The target is a DUF3775 domain-containing protein from Moritella, or possibly one domain of it: MNRQQALQQIITFGEQRDAAVSALAQFGWDPSFEVISVDSHALILVLTKYMSGDIDADDLALWSNFIECRDELDYSDIEGYIYALADPEQMGGISLANIDKMLTVLC

The starting binder is a 117-residue nanobody (VHH): QWQLVESGGGLVQAGGSLRLSCTASGFMIEQMVLGWYRQTAGNEREWVAFIFRAGGMSYADSVKGRFTISRDNAKNTVYLQMNSLKPEDTAVYYCAARELETDSISWGQGTPVTVSS

Folding the sequences together gives this model.
């Protein structure tokens, strides 16, 4: 799995996410990396995976924390959502009701 | 009694269309997050499309542009319009309703869809 394939698994919370996390830990810093945009389409996909039961609240917080920590990822379009999900206590916790409210705004 | 009943499945040629319906009784769908899932033999159920309480919709990449979810709150029914069907769409399709306050999910019994080449 190369760096870009691994980052796409992270962005989409894909089936190979655990392998992607392990692969990214093996790669060194690469100052020539191409920035990948993380936008509302990716956010809606991952929030839908939470609403469907594919991932839980801990997974969603981990996703947002990982996105926030990667220099290769530009999440500026969804910055407020990333910050809220990364610090769930400030948003009243990650719950179906709170995520449904986010999706109401995004959709 | 609380029920979700799917209908509209069947056998169709590749490139054809089907419309699935899912009617709820015993509860009001407008208060729920509604979705369609599908399951092929030997695999876990996978989500296909969701419609959220405010009417926003989300689709799996494999069906985006071909499938459309909709609902009619007056009929207590959610629909899945399936166009440009492929053999890969062959599965048992399930309707689901998720209650936000209890984190519980109600399932229909499923409606088989077979897409022949």
């Amino acid at each position: 799995m190369n760096r870009q394939q691994a980052l796409q698994q992270i962005i989409t919370f894909g089936e190979q996410r655990d392998a992607a996390v392990s692969a990214l830990a093996q790669f060194g810093w690469d100052p020539s990396f191409e920035v990948i945009s993380v936008d509302s389409h990716a956010l809606i996909l991952v929030l839908t995976k939470y609403m469907s039961g594919d991932i839980d609240a801990d997974d969603l917080a981990l996703w947002s924390n990982f996105i926030e920590c990667r220099d290769e990822l530009d999440y500026s379009d969804i910055e407020g959502y990333i910050y809220a999900l990364a610090d769930p206590e400030q948003m009243g916790g990650i719950s179906l009701a709170n995520i449904d409210k986010m999706l109401t705004v995004l959709c | 009694q609380w029920q979700l009943v799917e209908s509209g499945g069947g056998l169709v040629q590749a490139g054809g269309s089907l419309r699935l319906s899912c009617t709820a009784s015993g509860f009001m769908i407008e208060q729920m997050v509604l979705g369609w899932y599908r399951q092929t033999a030997g695999n876990e159920r996978e989500w296909v499309a969701f419609i959220f309480r405010a009417g926003g919709m989300s689709y799996a990449d494999s069906v985006k542009g071909r499938f459309t979810i909709s609902r009619d709150n007056a009929k207590n029914t959610v629909y899945l319009q399936m166009n440009s069907l492929k053999p890969e769409d062959t599965a048992v399709y399930y309707c689901a309703a998720r209650e936000l306050e209890t984190d519980s999910i109600s399932w229909g019994q499923g409606t088989p869809v077979t897409v022949s080449s």

The site is mostly helical, spanning target residues from Ile44 to Asp54 and from Leu96 to Cys107. The binder meets the first stretch with Val33 of CDR1, framework residues Tyr37 and Trp47, and Phe50 and Ser58 of CDR2. It meets the second with Arg53 and Ala54 of CDR2 and Leu100 and Asp103 of CDR3, while its Phe52 and Arg98 bridge the stretches. Numbering is sequential along each chain and follows no antibody scheme.

All structures and binding outcomes here are computed, not measured. Each round alters the working design, the best binder so far, and is compared with it.

## Round 1: Phe50Tyr

Is Phe50Tyr an improvement over the starting design for binding the target?

Prediction: No, it's a large step backward. In CDR2, Phe50 lies against target Thr48 and Ser52, whereas the tyrosine variant cannot be placed reliably on the target. Tyrosine adds only a hydroxyl, which suggests that the ring's tip has little room or no partner for a polar group.

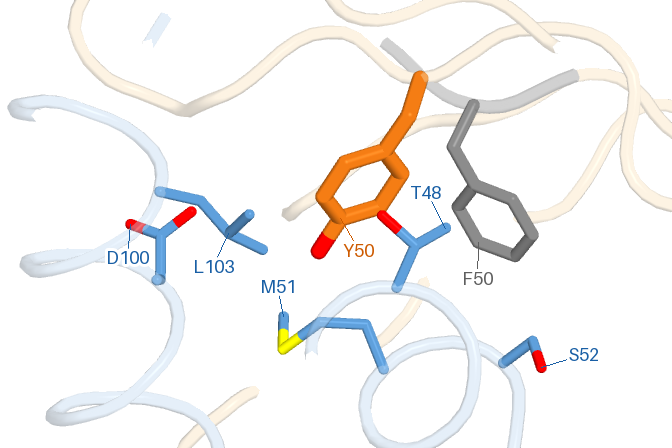
Phe50Tyr, with the old side chain in gray, the new one in orange, and target Thr48, Met51, Ser52, Asp100 and Leu103 in blue. Only one of the repeated predictions is pictured each time, with dashes for its possible hydrogen bonds; only those that persist from model to model count as bonds in the text.

## Round 2: Ser58Val

How does Ser58Val change affinity for the target?

Prediction: It probably lowers it sharply. Binder Ser58 touches target Thr48 and hydrogen-bonds to it. With valine, no convincing complex emerges. Valine both lacks the hydroxyl and adds a branch, and either could be responsible.

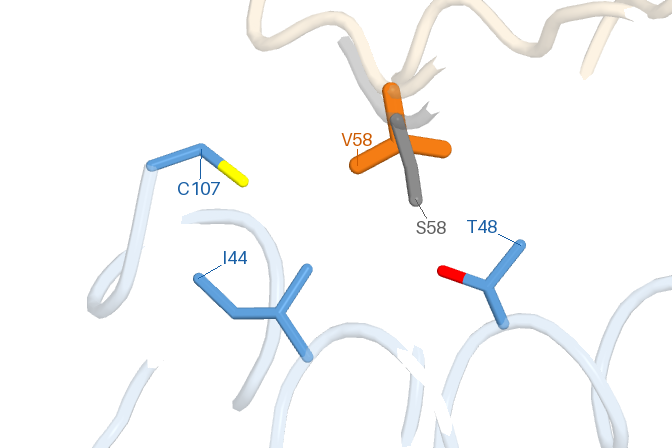
Ser58Val beside target Ile44, Thr48 and Cys107.

## Round 3: Leu100Lys

Which label fits Leu100Lys: beneficial, detrimental or neutral?

Prediction: Strongly detrimental. Leu100 of CDR3 rests on target Leu96, Ala97 and Asp100, and lysine leaves the binding mode uncertain. Although lysine could in principle pair with the aspartate, putting a charge against the nonpolar leucine and alanine likely costs more.

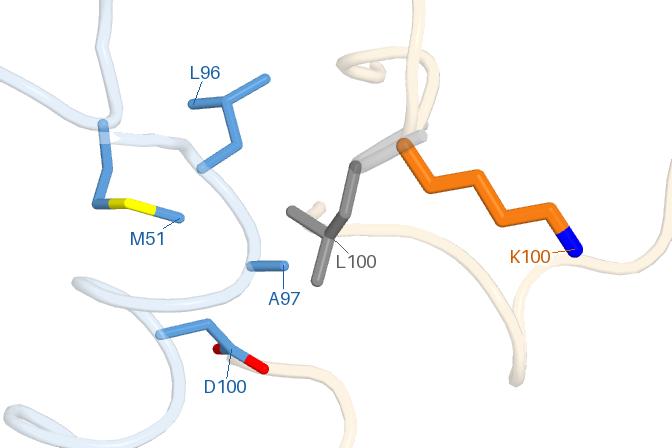
Leu100Lys with target Met51, Leu96, Ala97 and Asp100.

## Round 4: Arg53Thr

Would Arg53Thr make this binder worse at binding the target, or better?

Prediction: Better. Arg53 of CDR2 forms a salt bridge with target Asp100. Threonine gives that up but stays against the aspartate, hydrogen-bonding to it through side chain and backbone. A short polar residue may let the loop settle closer without having to immobilize a long, flexible chain. Arg53Thr joins the working design.

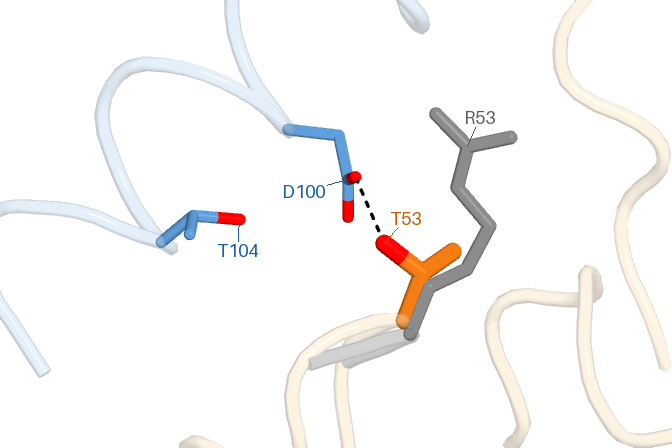
Arg53Thr near target Asp100 and Thr104.

## Round 5: Thr53Tyr

Does Thr53Tyr improve on the working design?

Prediction: No, it's a major setback. Where binder Thr53 hydrogen-bonds to target Asp100, tyrosine yields no dependable bound structure. It also has a hydroxyl, but at the end of a rigid ring that probably fits poorly here.

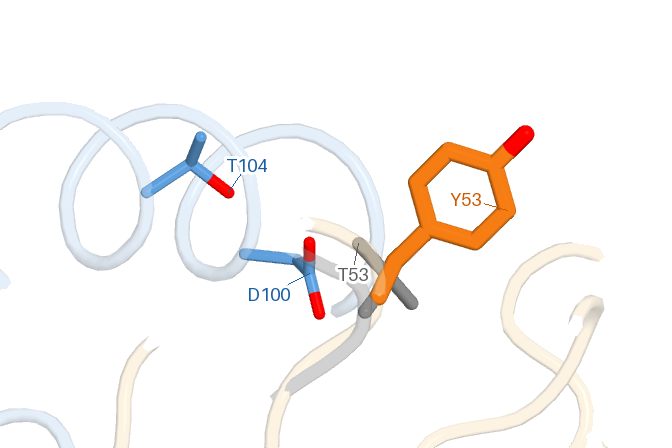
Thr53Tyr near target Asp100 and Thr104.

## Round 6: Met28Thr/Gln31Gly

What does Met28Thr/Gln31Gly do to affinity?

Prediction: It probably raises it. Neither CDR1 position is in consistent contact with the target before or after, so contacts don't explain the gain. An effect on loop shape is possible, and neither substitution can be credited alone. Both are carried forward.

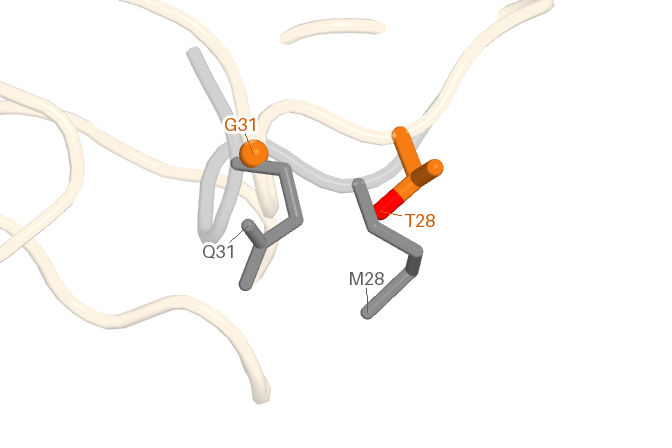
Met28Thr/Gln31Gly, with no target residue near enough to show.

## Round 7: Arg98Gly

Is Arg98Gly beneficial, detrimental or neutral?

Prediction: Highly detrimental. Arg98 of CDR3 hydrogen-bonds to the backbone of target Met51 and leans on target Leu96. The glycine variant has no well-defined position on the target. Removing the side chain takes away the means for those interactions and may also loosen the loop.

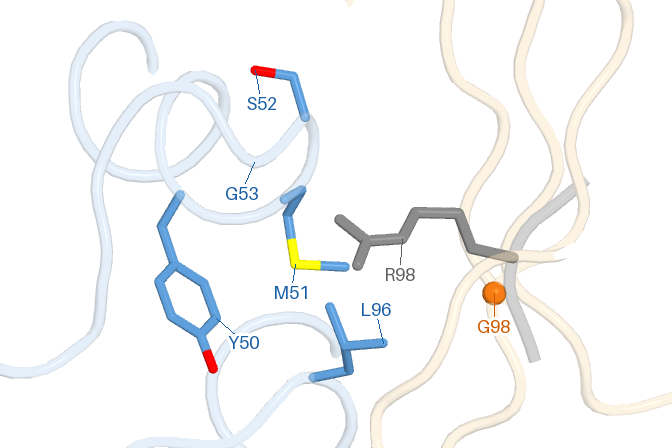
Arg98Gly with target Tyr50, Met51, Ser52, Gly53 and Leu96.

## Round 8: Thr53His

Hypothetically, would Thr53His make binding worse or better?

Prediction: Much worse. Histidine keeps the hydrogen bond from the binder's backbone to target Asp100, but loses threonine's side-chain bond and packing there. Elsewhere, binder Trp47 loses its hydrogen bond to target Asp54, while binder Arg98 gains one to the backbone of target Tyr50. As with tyrosine, a rigid ring seems hard to accommodate.

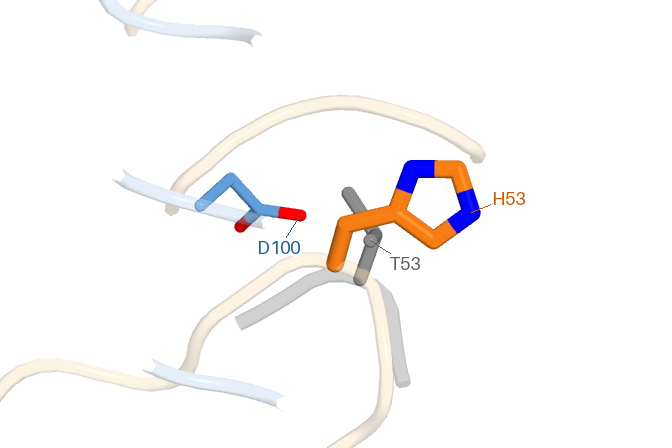
Thr53His beside target Asp100.

## Round 9: Phe50Thr/Phe52Leu

Is Phe50Thr/Phe52Leu an improvement over the working design?

Prediction: No, it falls far behind. Binder Phe50 covers target Thr48, Met51 and Ser52, and binder Phe52 covers target Met51, Leu103 and Cys107. With smaller residues replacing these CDR2 rings, the complex cannot be modelled with confidence. Lost nonpolar packing is a likely cause, though each substitution's share is unknown.

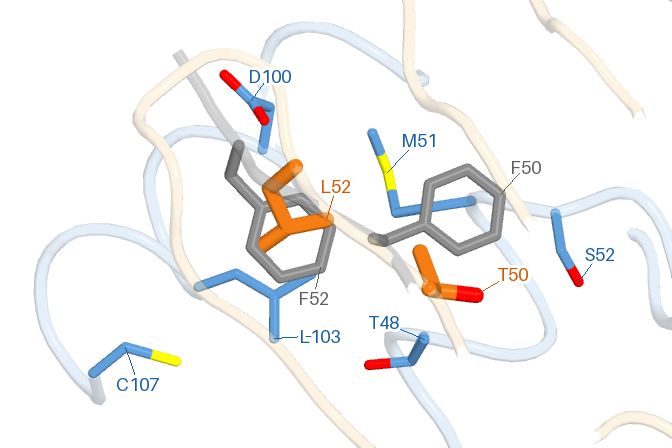
Phe50Thr/Phe52Leu with target Thr48, Met51, Ser52, Asp100, Leu103 and Cys107.

## Round 10: Thr53Tyr

How does Thr53Tyr change affinity now that the binder carries Met28Thr/Gln31Gly?

Prediction: It probably lowers it greatly. Replacing the threonine that hydrogen-bonds to target Asp100 again leaves no trustworthy complex. The altered CDR1 apparently does nothing to make room for the ring.

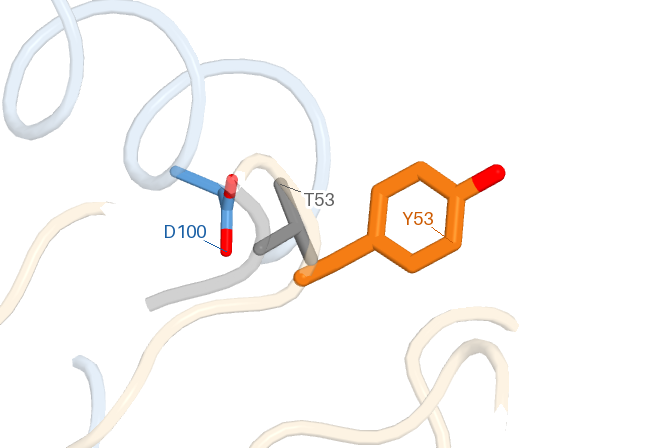
Thr53Tyr beside target Asp100.

## Round 11: Met57Thr

Would you label Met57Thr beneficial, detrimental or neutral?

Prediction: Beneficial. This CDR2 position only grazes target Cys107, whether it holds methionine or the smaller, more polar threonine, so the contacts offer no explanation. Met57Thr becomes part of the working design.

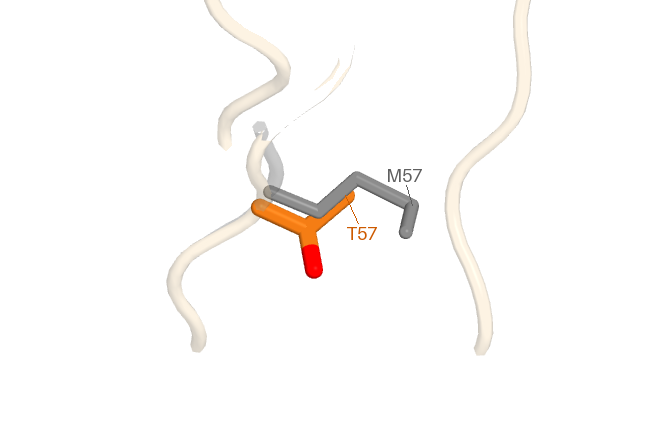
Met57Thr, with no target residue close enough to be drawn.

## Round 12: Thr53Ser

Would Thr53Ser leave the binder worse or better at binding?

Prediction: Neither better nor worse. Serine preserves the backbone and side-chain hydrogen bonds to target Asp100, though not threonine's packing against it. This suggests that the hydroxyl near the backbone matters more than the methyl group. The working design keeps Thr53.

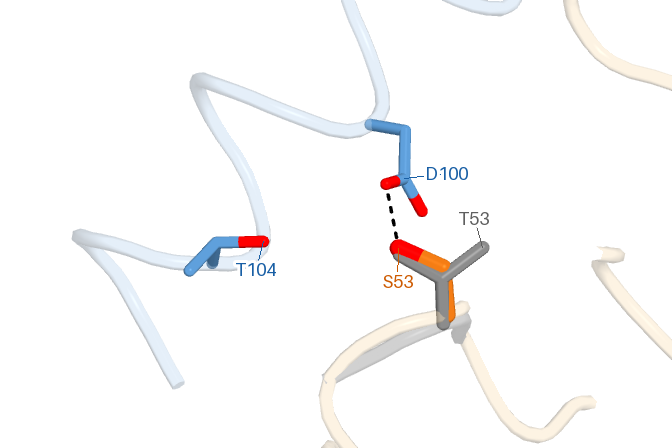
Thr53Ser near target Asp100 and Thr104.

## Round 13: Ser58Thr

Does Ser58Thr improve binding over the working design?

Prediction: No, it's a long step backward. Threonine retains the hydrogen bond to target Thr48, but its packing moves from that residue to target Ile44. Binder Trp47 loses its hold on target Leu45 and Asp54, and binder Phe50 parts from target Met51. Since the hydroxyl survives, added bulk is the likelier problem, which would fit the valine result too.

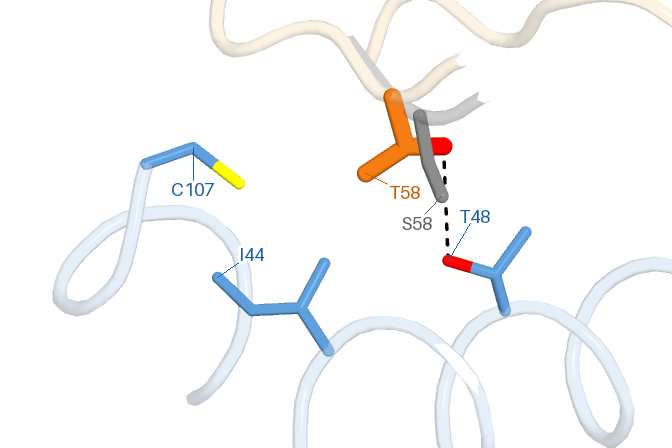
Ser58Thr with target Ile44, Thr48 and Cys107.

## Round 14: Val33Tyr

How does Val33Tyr affect affinity for the target?

Prediction: It probably lowers it a great deal. Val33 of CDR1 sits against target Met51, and tyrosine gives no credible bound arrangement. Binder Phe50 and Phe52 already flank that methionine, so another ring may overcrowd it.

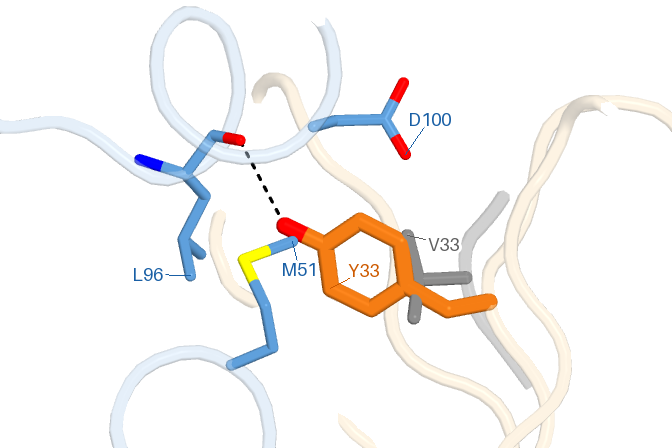
Val33Tyr with target Met51, Leu96 and Asp100.

## Round 15: Phe50Asn

Which describes Phe50Asn: beneficial, detrimental or neutral?

Prediction: Severely detrimental. Without the binder's ring over target Thr48, Met51 and Ser52, its placement becomes unreliable. Asparagine is small and polar, and probably cannot supply the same broad nonpolar surface. Together with the tyrosine result, this points to a need for phenylalanine's size and nonpolar character alike.

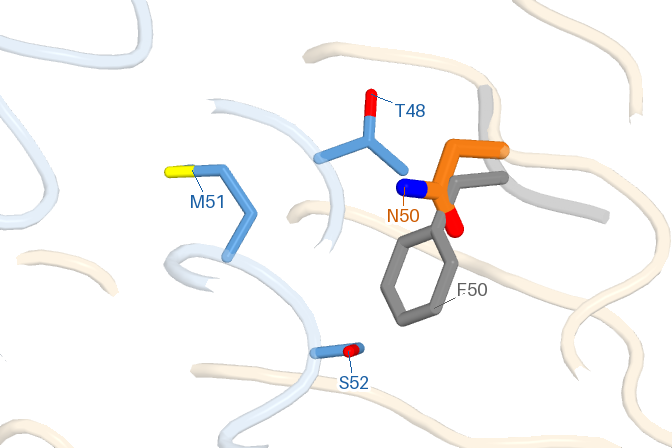
Phe50Asn beside target Thr48, Met51 and Ser52.

## Round 16: Leu100Trp

Hypothetically, would Leu100Trp make this a worse binder or a better one?

Prediction: Far worse. Leucine fits against target Leu96, Ala97 and Asp100, while tryptophan produces no clear binding mode. Hydrophobicity alone seems insufficient: with lysine also disfavored, this patch appears to suit a nonpolar side chain of moderate size.

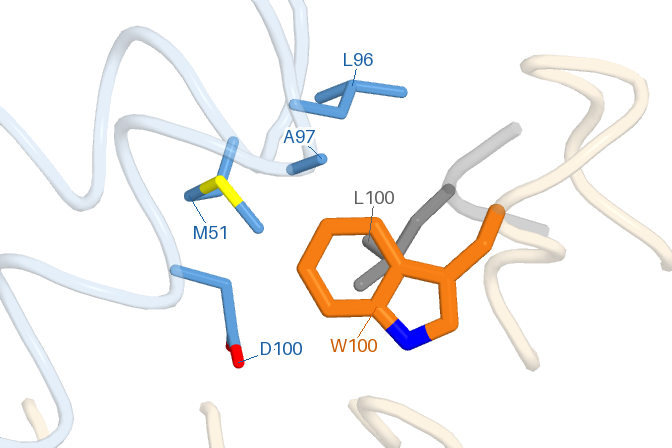
Leu100Trp with target Met51, Leu96, Ala97 and Asp100.

## Round 17: Ala54Gly/Ser58Asn

Is Ala54Gly/Ser58Asn an advance on the working design?

Prediction: No, it's a large step back. In CDR2, Ala54 rests on target Thr104, which glycine hardly reaches. Binder Asn58 keeps serine's hydrogen bond and packing with target Thr48 and adds contact with target Ile44. However, binder Trp47 comes away from target Leu45, and binder Phe50 from target Met51. These losses echo Ser58Thr and hint at crowding, but the substitutions' effects cannot be separated.

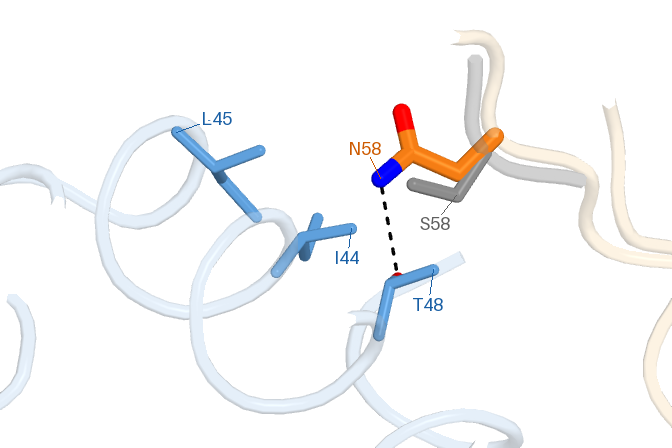
Ser58Asn with target Ile44, Leu45 and Thr48.

## Round 18: Val33Trp

What happens to affinity with Val33Trp?

Prediction: It probably drops steeply. Tryptophan touches target Met51 as valine does, but the binder shifts. Its Glu44 now meets target Glu15, and its Arg98 gains packing with target Met51 and a hydrogen bond to the backbone of target Tyr50. In exchange, binder Tyr37 loses its bond to the backbone of target Ser52, and binder Trp47 lets go of target Ser52 and Asp54. The large ring seems to push the framework out of place.

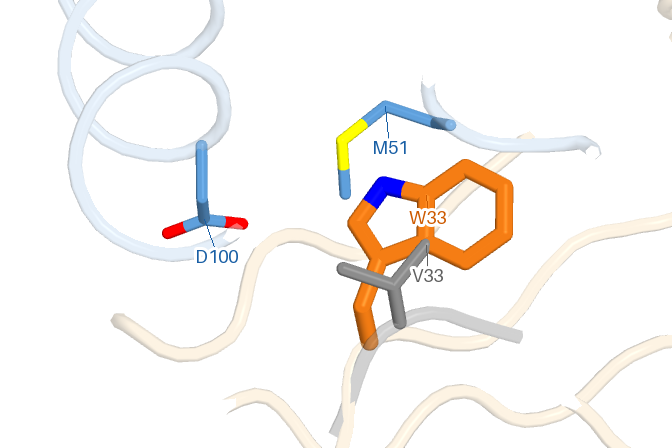
Val33Trp near target Met51 and Asp100.

## The resulting design

The best design of the series carries Met28Thr/Gln31Gly/Arg53Thr/Met57Thr and is predicted to bind far better than the start, with a confidently modelled interface.

Its sequence is: QWQLVESGGGLVQAGGSLRLSCTASGFTIEGMVLGWYRQTAGNEREWVAFIFTAGGTSYADSVKGRFTISRDNAKNTVYLQMNSLKPEDTAVYYCAARELETDSISWGQGTPVTVSS

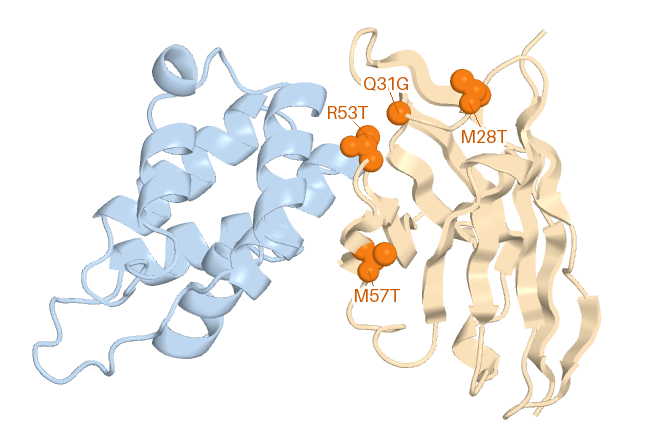
The whole final complex, with the target in pale blue, the binder in pale orange and side chains that differ from the start as orange spheres.

The predictions favor a closely fitted nonpolar core on the binder: compact Val33 against target Met51, Phe50 and Phe52 over the surface around target Thr48, Met51 and Leu103, and medium-sized Leu100 against target Leu96 and Ala97.

Around that core, they favor small hydroxyl-bearing side chains, with threonine or serine at binder position 53 for target Asp100 and serine at binder position 58 for target Thr48. Binder Arg98 reaches the backbone of target Met51, and framework Tyr37 and Trp47, though never varied, engage target Ser52 and Asp54. The binder's Thr28/Gly31 pair and Thr57 are also preferred, for reasons the contacts leave open.

The predictions argue against rings at binder positions 33 and 53, anything larger than serine at 58, polar replacements at 50, removal of the side chain at 98, and lysine or tryptophan at 100. On this target, a substitution that adds a contact can still lower predicted affinity when the surrounding fit is disturbed.